The target is a MoaD/ThiS family protein from a Chloroflexota bacterium, possibly a single domain of it: MAKVFVPALMRKLSNEEPVVDIPGKTLREVVNNLDDAYPGMKDLIIENGRVRPGLALAVDGVMSATGLMAKVPEDGEVHILPAIGGG

The starting binder is an antibody Fv: VH: EVQLVQSGAELKKPGESLKISCKASGYDVLRSYIVWVRQMPGEGLEWMGSIHLLIELIRYSLSFEGRVTFSVDKSTTTAYLQWSSLKVSDSAIYYCARRQQLKGGYYSFDPWGQGTLVTVSS VL: DIVMTQSPSSLSASVGDRVTITCRASQSIDDYLNWYQQKPGKAPKVLIYAADKLQSGIPSRFSGSGSGSHFTLTISSLQPEDFATYYCQEYDDDSRFTFGQGTKVEIK

Co-folded model of the target and the binder:
Amino acid sequence: MAKVFVPALMRKLSNEEPVVDIPGKTLREVVNNLDDAYPGMKDLIIENGRVRPGLALAVDGVMSATGLMAKVPEDGEVHILPAIGGG
Amino acid sequence: EVQLVQSGAELKKPGESLKISCKASGYDVLRSYIVWVRQMPGEGLEWMGSIHLLIELIRYSLSFEGRVTFSVDKSTTTAYLQWSSLKVSDSAIYYCARRQQLKGGYYSFDPWGQGTLVTVSS
Amino acid sequence: DIVMTQSPSSLSASVGDRVTITCRASQSIDDYLNWYQQKPGKAPKVLIYAADKLQSGIPSRFSGSGSGSHFTLTISSLQPEDFATYYCQEYDDDSRFTFGQGTKVEIK
Repeated sequence: MAKVFVPALMRKLSNEEPVVDIPGKTLREVVNNLDDAYPGMKDLIIENGRVRPGLALAVDGVMSATGLMAKVPEDGEVHILPAIGGG
Repeated sequence: EVQLVQSGAELKKPGESLKISCKASGYDVLRSYIVWVRQMPGEGLEWMGSIHLLIELIRYSLSFEGRVTFSVDKSTTTAYLQWSSLKVSDSAIYYCARRQQLKGGYYSFDPWGQGTLVTVSS
Repeated sequence: DIVMTQSPSSLSASVGDRVTITCRASQSIDDYLNWYQQKPGKAPKVLIYAADKLQSGIPSRFSGSGSGSHFTLTISSLQPEDFATYYCQEYDDDSRFTFGQGTKVEIK
């Protein structure tokens, strides 16, 4: 199970839980499984088959440049972060 | 029991507005999407779009964007489909359905409402 | 956009026949494909999801196969209640949906 850190803007969907345990070996699998558990999450994360421009995903503290193809370790940490608009 | 119950048949004239409803019950309605599907007489099925009832996130099909409006009343778990100005070509059966979440990021439409017949004639 | 093409558009068959319906996508959709049945005057119902997974409560004579761009729905032994119109449906990562044009299965 990966630990998925949900940003404040998305916590309505996770019952205000900031961290949830989600299975998956890639970011795509984790996002799909997150949406299975909390319907609507995928639509907040994905646009045109890619991570939405306003978000970034990090695996164990490393930003994913390859997006949804990135591997996720069994006990990995996935952070869903707002992108910085000014930068 | 999961149910989607739609409002009754409508007979309208071109240029009139219309709002039809889909009341959902028997599941965690606020945490799921309702979809709208058009079926013109003797034709196939057309996905019109989806609305998430809690966060009110809407996706319109490109064919229907600007033509219709989706809305929701969370307190009654009711989704709405609305036209500001009906055309004769809007005559069809309109279904709502639950977009069901299935394991592995899969979706299907299950169950469906009974359909609302909209007839627009001069 | 993805174009979904079903074939045949209609077919006539007898009770007990094996029926095969195909659905082709204009590009690869992996296994994001569903099959629906619609009887006259009724709402559609889902038969198959994820290309080959049987929906709960659906008889085992219905099966789905395929991946990528070519998919089939098979009815192994047609029953009187199976005379209906069948639709394939695809979707993408943006949760946008497209139905095929339908295949009408009629009694011979």

The site combines helical residues of the target, including Lys12, Leu13, Asp35, Asp36, Lys42, Asp43 and Leu44, with loop residues such as Pro39, Gly40 and Glu47 to Gly49. Heavy-chain CDR-H2 lies against the leucines and Asp43, CDR-H3 reaches all three aspartates, and light-chain CDR-L3 meets Arg28, Lys42 and the Glu47 loop.

All structures and binding effects here are model predictions, not experimental findings. Numbering is sequential along each chain. Each variant is built on, and compared with, the best design so far, called the reference.

Does heavy-chain Leu102→Arg, in CDR-H3, strengthen binding?

Result: Yes, predicted binding strengthens, and this becomes the reference. Both side chains only graze target Asp36. A positive charge may suit this acidic neighbourhood, but no new contact accounts for the gain.

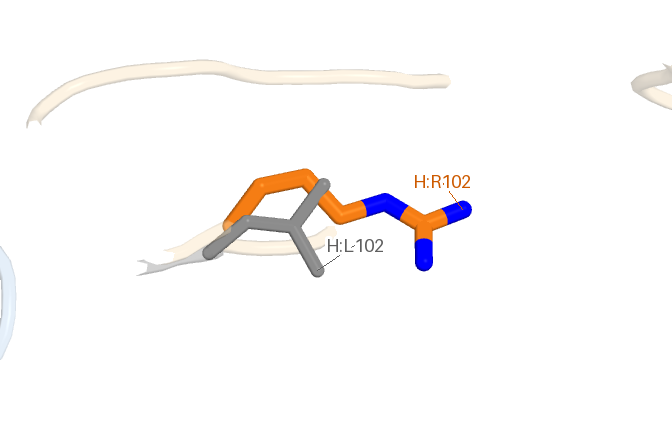
Heavy-chain Leu102→Arg, with the old side chain gray and the new one orange; target residues, blue in these close-ups, are too distant to appear. Each close-up shows one of several predicted models, with close polar atoms joined by dashes; the text follows the consensus of the predictions, so the two can differ.

We need a binder at least as good as the reference. Does heavy-chain Tyr33→Thr, in CDR-H1, clear that bar?

Result: Yes, it is predicted to match the reference, which stays. Tyrosine rests on target Gly40 and hydrogen-bonds to Asp43, whereas threonine only brushes Asp43. The ring's contacts therefore seem dispensable.

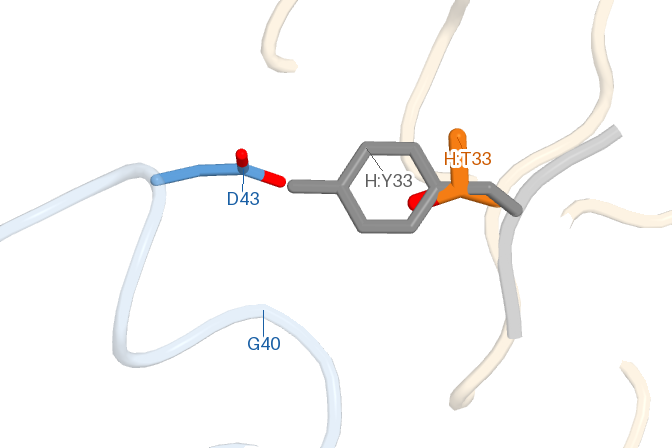
Heavy-chain Tyr33→Thr beside target Gly40 and Asp43.

Does heavy-chain Gln101→Asn, in CDR-H3, weaken binding?

Result: No, predicted binding strengthens, and we keep the substitution. Asparagine preserves the hydrogen bonds to the side chain and backbone of target Asp35 and the packing against Pro39, and adds packing against Asp36. The shorter amide probably fits this spot more snugly.

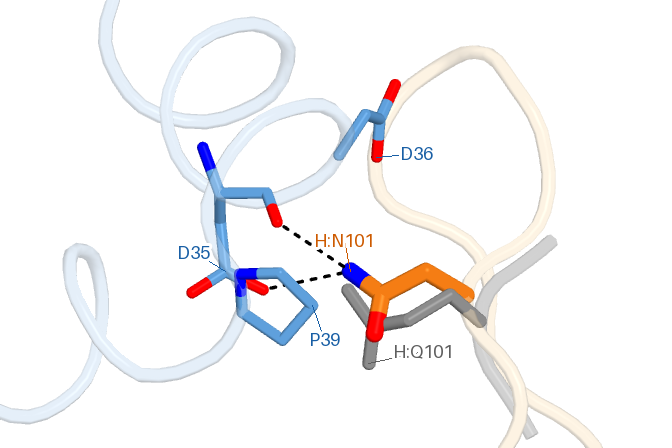
Heavy-chain Gln101→Asn with target Asp35, Asp36 and Pro39.

Does heavy-chain Leu57→Gln, in CDR-H2, strengthen binding?

Result: No, modelled binding gets weaker. Leucine sits against target Asp43, while glutamine only skims Gly40, Asp43 and Leu44. Even beside a charged residue, a well-seated nonpolar group can apparently be worth more than a polar one that finds no partner.

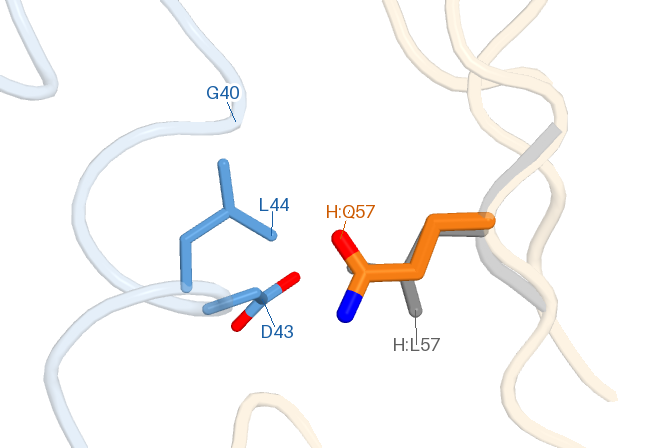
Heavy-chain Leu57→Gln near target Gly40, Asp43 and Leu44.

Is heavy-chain Ile58→Thr, also in CDR-H2, at least as good as the reference?

Result: Yes, the prediction is level, so the reference stands. Neither residue keeps contact with the target, consistent with a tolerant position.

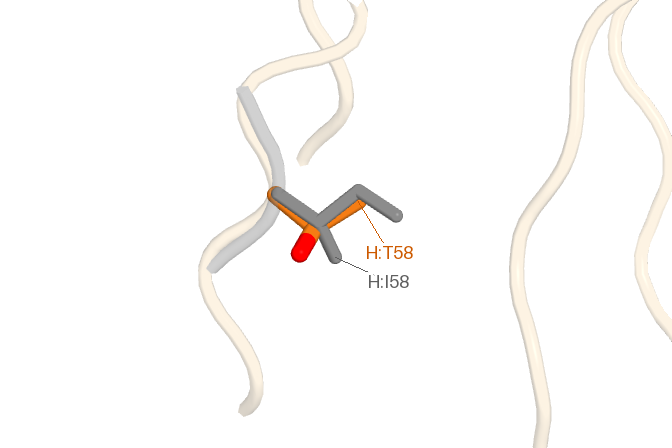
Heavy-chain Ile58→Thr, with no target residue nearby.

Do heavy-chain His52→Val and Ile55→Phe, together in CDR-H2, weaken binding?

Result: Yes, predicted binding is far weaker, and the variant cannot be placed reliably on the target. In the reference, His52 hydrogen-bonds to the backbone of target Pro39, and Ile55 nestles against Lys12, Leu13 and Leu44. Valine's side chain cannot make that bond, and phenylalanine may crowd the patch, but we cannot apportion the blame.

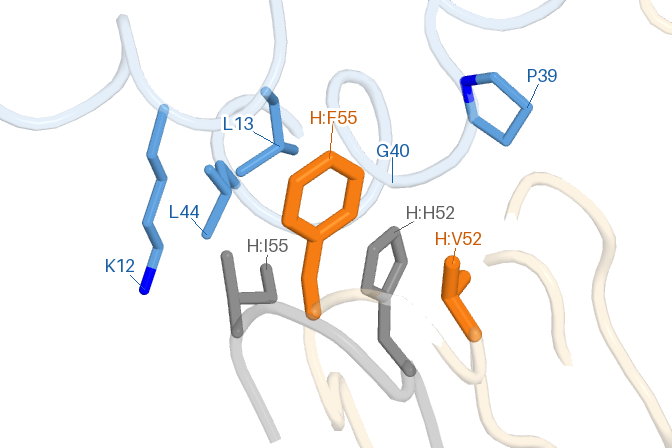
Heavy-chain His52→Val and Ile55→Phe with target Lys12, Leu13, Pro39, Gly40 and Leu44.

Does light-chain Gln55→Glu, in CDR-L2, strengthen binding?

Result: No, computed binding stays about the same, and we leave it aside. Neither the amide nor the acid engages the target.

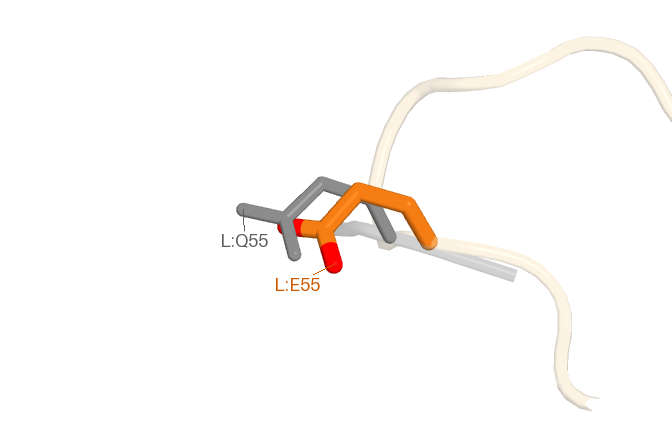
Light-chain Gln55→Glu, with no target residue in range.

Does combining heavy-chain Tyr33→Val with Ile58→Thr give a binder at least as good as the reference?

Result: Yes, it is predicted to surpass it, and both substitutions carry forward. Valine gives up tyrosine's contacts with target Gly40 and Asp43, merely grazing the latter, and Thr58 stays off the target. Since Ile58→Thr alone changed little, valine is the likelier contributor, though it is untested alone and the contacts do not explain the gain.

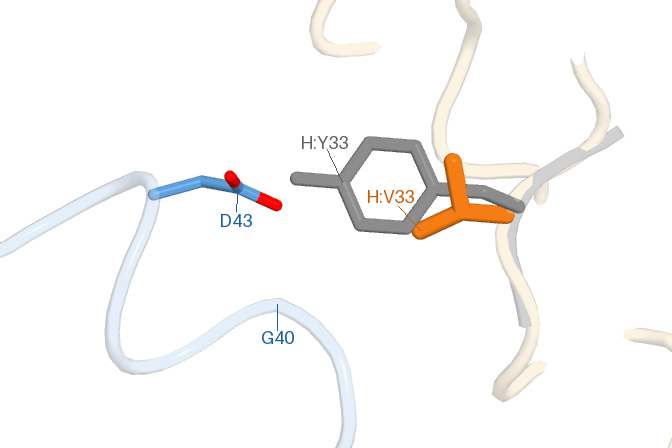
Heavy-chain Tyr33→Val beside target Gly40 and Asp43.

Do heavy-chain Val33→Lys and Leu54→Ile, in CDR-H1 and CDR-H2, weaken binding?

Result: Yes, predicted binding falls sharply. Lysine packs against target Asp43 and forms a salt bridge with it, but position 54 loosens from packing on Lys12 to brushing Lys12 and Leu13. Heavy-chain Asn101 also loses its packing against Asp36. Heavy-chain Arg59 and Arg99 already pair with Asp43, so another cation may crowd them, although either substitution could be responsible.

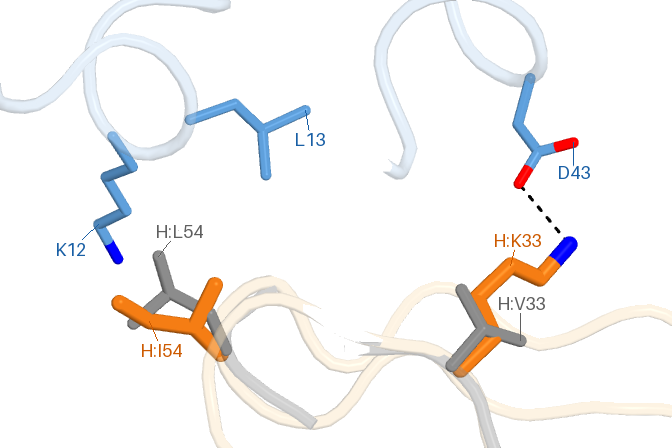
Heavy-chain Val33→Lys and Leu54→Ile with target Lys12, Leu13 and Asp43.

Does heavy-chain Tyr106→Lys, in CDR-H3, strengthen binding?

Result: No, modelled binding gets much weaker. Neither residue holds the target, yet heavy-chain Asn101 loses its hydrogen bonds to target Asp35, and Arg59 its salt bridge to Asp43. New contacts with target Asn15, Leu44 and Ile46 evidently do not compensate. The effect looks indirect, perhaps a shift of the loop in this sequence context.

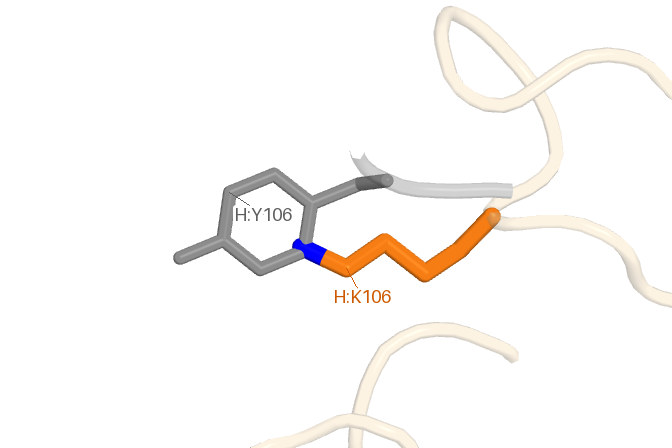
Heavy-chain Tyr106→Lys, with no target residue close by.

Can heavy-chain Ser108→Ile, in CDR-H3, together with light-chain Gln55→Glu, at least equal the reference?

Result: Yes, it is predicted to match it, and the reference is unchanged. Neither position contacts the target before or after. Heavy-chain Asn101 trades its hydrogen bond to the backbone of target Asp35 for one to Asp36, apparently an even exchange.

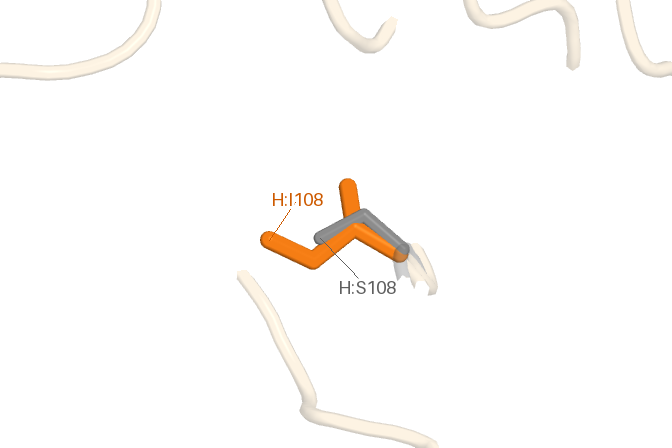
Heavy-chain Ser108→Ile, with no target residue near enough to draw.

Do heavy-chain Gln100→Ser and Tyr106→Lys, with light-chain Ser95→Gly in CDR-L3, weaken binding?

Result: Yes, greatly, by prediction. Glycine removes serine's hydrogen bond to target Asp43. The two CDR-H3 positions stay off the target, but heavy-chain Asn101 lets go of Asp35 and Asp36, despite gains elsewhere at Leu13, Asn15 and Leu44. This resembles Tyr106→Lys alone, so we cannot single out the glycine.

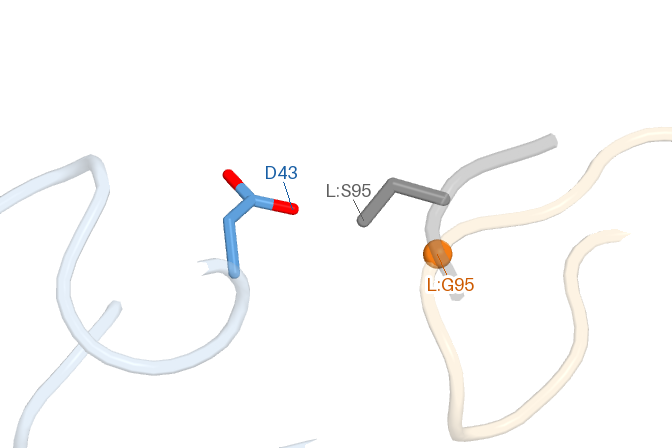
Light-chain Ser95→Gly beside target Asp43.

Does heavy-chain Gln100→Ser on its own strengthen binding?

Result: No, predicted binding stays about the same, and so does the reference. Position 100 remains out of contact. Heavy-chain Asn101 gains a hydrogen bond to target Asp36 and light-chain Asp94 packs against Asn48, without evident benefit.

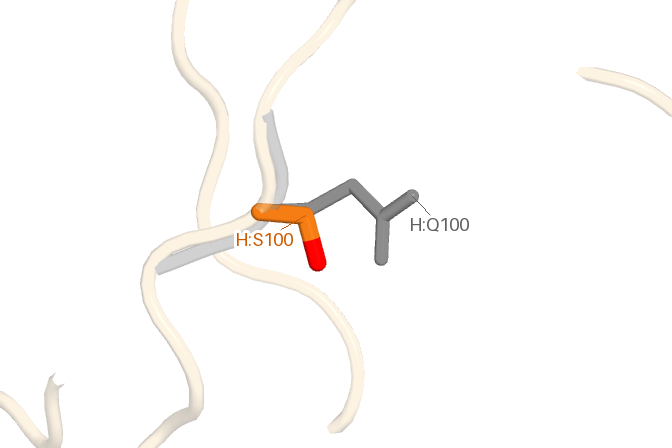
Heavy-chain Gln100→Ser, with no target residue in range.

Again we need a binder at least as good as the reference. Do heavy-chain Gln100→Ser, Tyr106→Lys and Ser108→Ile together clear that bar?

Result: Yes, they are predicted to surpass it, and all three join the reference. Lys106 now just reaches target Asp36, while positions 100 and 108 still touch nothing. Their neighbours gain hydrogen bonds: heavy-chain Asn101 to Asp36, and the backbones of Gly104 and Gly105 to Asn32 and Lys42 respectively. Light-chain Asp93 loses its packing against Lys42. The trio plausibly reshapes CDR-H3, which would explain how a lysine so costly alone fits in this company.

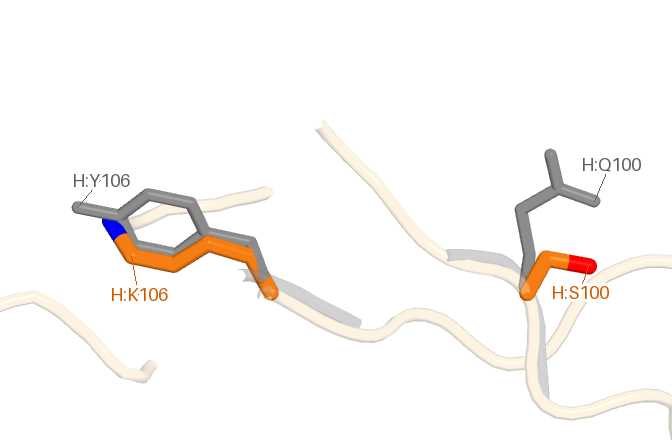
Heavy-chain Gln100→Ser and Tyr106→Lys, with no target residue close enough to draw.

Do heavy-chain Lys106→Asp and Tyr107→Phe, with light-chain Ser95→Gly, weaken binding?

Result: Yes, computed binding weakens. Phenylalanine lacks the hydroxyl that bonds to target Asp35, and packing against Lys42 fades to a graze. Glycine forfeits the bond to Asp43, and aspartate loses lysine's slight touch on Asp36, which it may repel. Heavy-chain Gly105 also releases Lys42, though light-chain Asp93 packs there again. Any of the three substitutions could contribute.

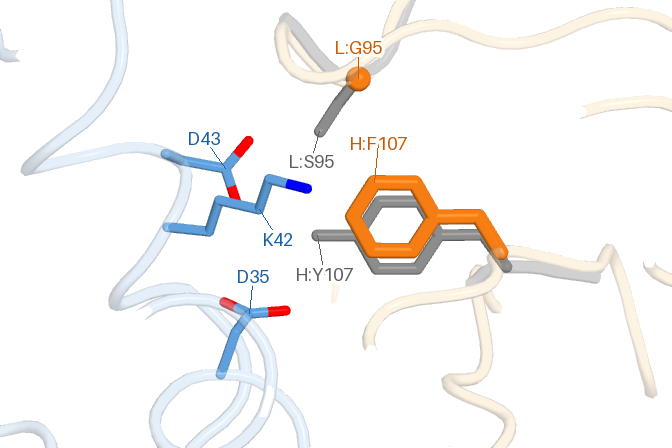
Heavy-chain Tyr107→Phe and light-chain Ser95→Gly with target Asp35, Lys42 and Asp43.

Do heavy-chain Leu54→Phe and Leu57→Ile, with light-chain Ser95→Arg, strengthen binding?

Result: No, predicted binding gets far weaker. Phenylalanine packs against target Lys12, which leucine only brushes in this reference, and isoleucine stays against Asp43. Arginine replaces serine's hydrogen bond with a salt bridge to Asp43 and bonds to the Ile46 backbone, but presses against the like-charged Lys42. Meanwhile heavy-chain His52, Ile55 and Gly104 lose contacts with Leu13, Lys12 and Asn32 respectively. Repulsion and added bulk may outweigh the new contacts, though no substitution is isolated.

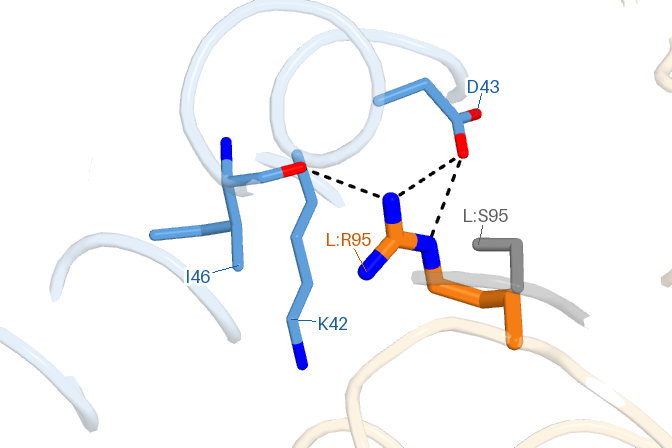
Light-chain Ser95→Arg with target Lys42, Asp43 and Ile46.

Is a variant with heavy-chain Arg59→Lys in CDR-H2 and Arg99→Trp in CDR-H3 at least as good as the reference?

Result: No, it is predicted to fall far short, and no trustworthy bound arrangement emerges. Both arginines form salt bridges with target Asp43 in the reference. Lysine keeps the charge with less reach, while tryptophan is neutral and bulky. Disturbing this pairing is a likely cause, but the two effects cannot be separated.

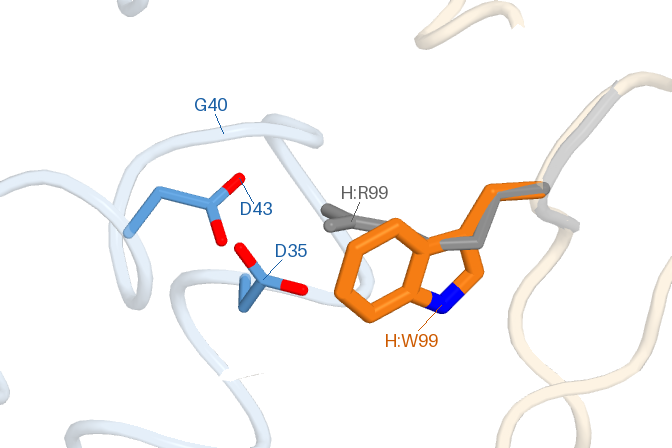
Heavy-chain Arg99→Trp, laid onto the earlier design's pose, with target Asp35, Gly40 and Asp43.

Does light-chain Gln55→Glu weaken binding in the present reference?

Result: No, predicted binding looks unaffected, and the reference stays. As before, neither side chain has a lasting contact with the target.

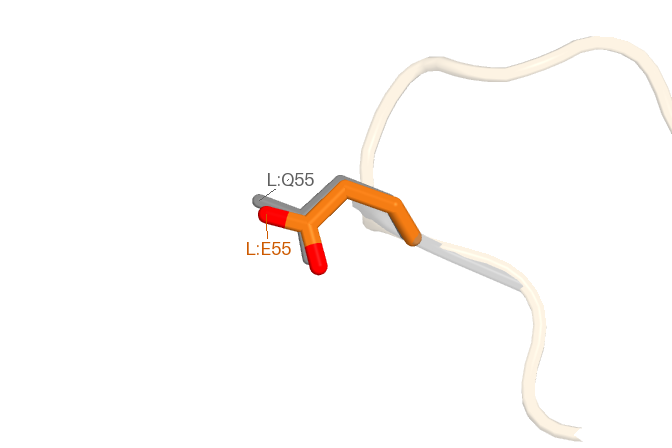
Light-chain Gln55→Glu, with no target residue nearby.

The best design overall carries heavy-chain Tyr33→Val, Ile58→Thr, Gln100→Ser, Gln101→Asn, Leu102→Arg, Tyr106→Lys and Ser108→Ile, with the light chain unchanged. It is predicted to bind far better than the start, through a confidently modelled interface.

Its sequence is: VH: EVQLVQSGAELKKPGESLKISCKASGYDVLRSVIVWVRQMPGEGLEWMGSIHLLIELTRYSLSFEGRVTFSVDKSTTTAYLQWSSLKVSDSAIYYCARRSNRKGGKYIFDPWGQGTLVTVSS VL: DIVMTQSPSSLSASVGDRVTITCRASQSIDDYLNWYQQKPGKAPKVLIYAADKLQSGIPSRFSGSGSGSHFTLTISSLQPEDFATYYCQEYDDDSRFTFGQGTKVEIK

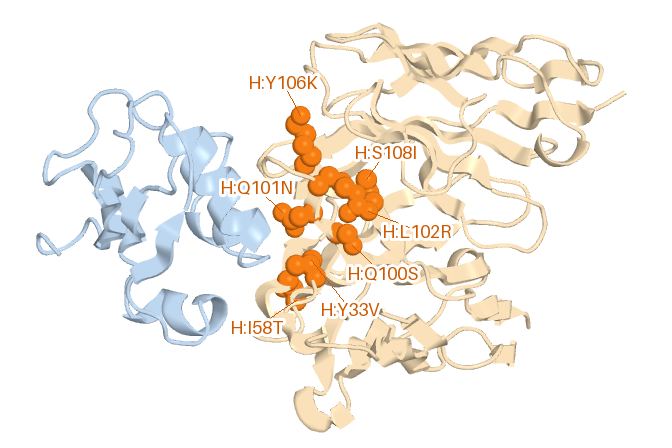
The final complex, target pale blue and binder pale orange, with side chains that differ from the start as orange spheres.

So what does this target want? The predictions favor surrounding its Asp43 with heavy-chain Arg59 and Arg99 for charge, Leu57 for packing, and the small hydroxyl of light-chain Ser95. At target Asp35 and Asp36, they favor the short amide of heavy-chain Asn101, the hydroxyl of Tyr107, and backbone bonds from Gly104 and Gly105, which also reach Asn32 and Lys42. Heavy-chain His52 supplies a bond to the Pro39 backbone, and aliphatic Ile55 covers Lys12, Leu13 and Leu44. Acidic light-chain Asp93 pairs with Arg28 and Lys42, and Asp94 holds the Glu47 loop, though neither was varied.

The predictions also favor a small residue at heavy-chain 33, arginine at 102, and Lys106 only when accompanied by Ser100 and Ile108. They disfavor glutamine at heavy-chain 57 and, with the caution due to combined substitutions, aromatic bulk at heavy-chain 54, 55 or 99, losing the hydroxyls of heavy-chain Tyr107 and light-chain Ser95, and adding more cations around target Asp43.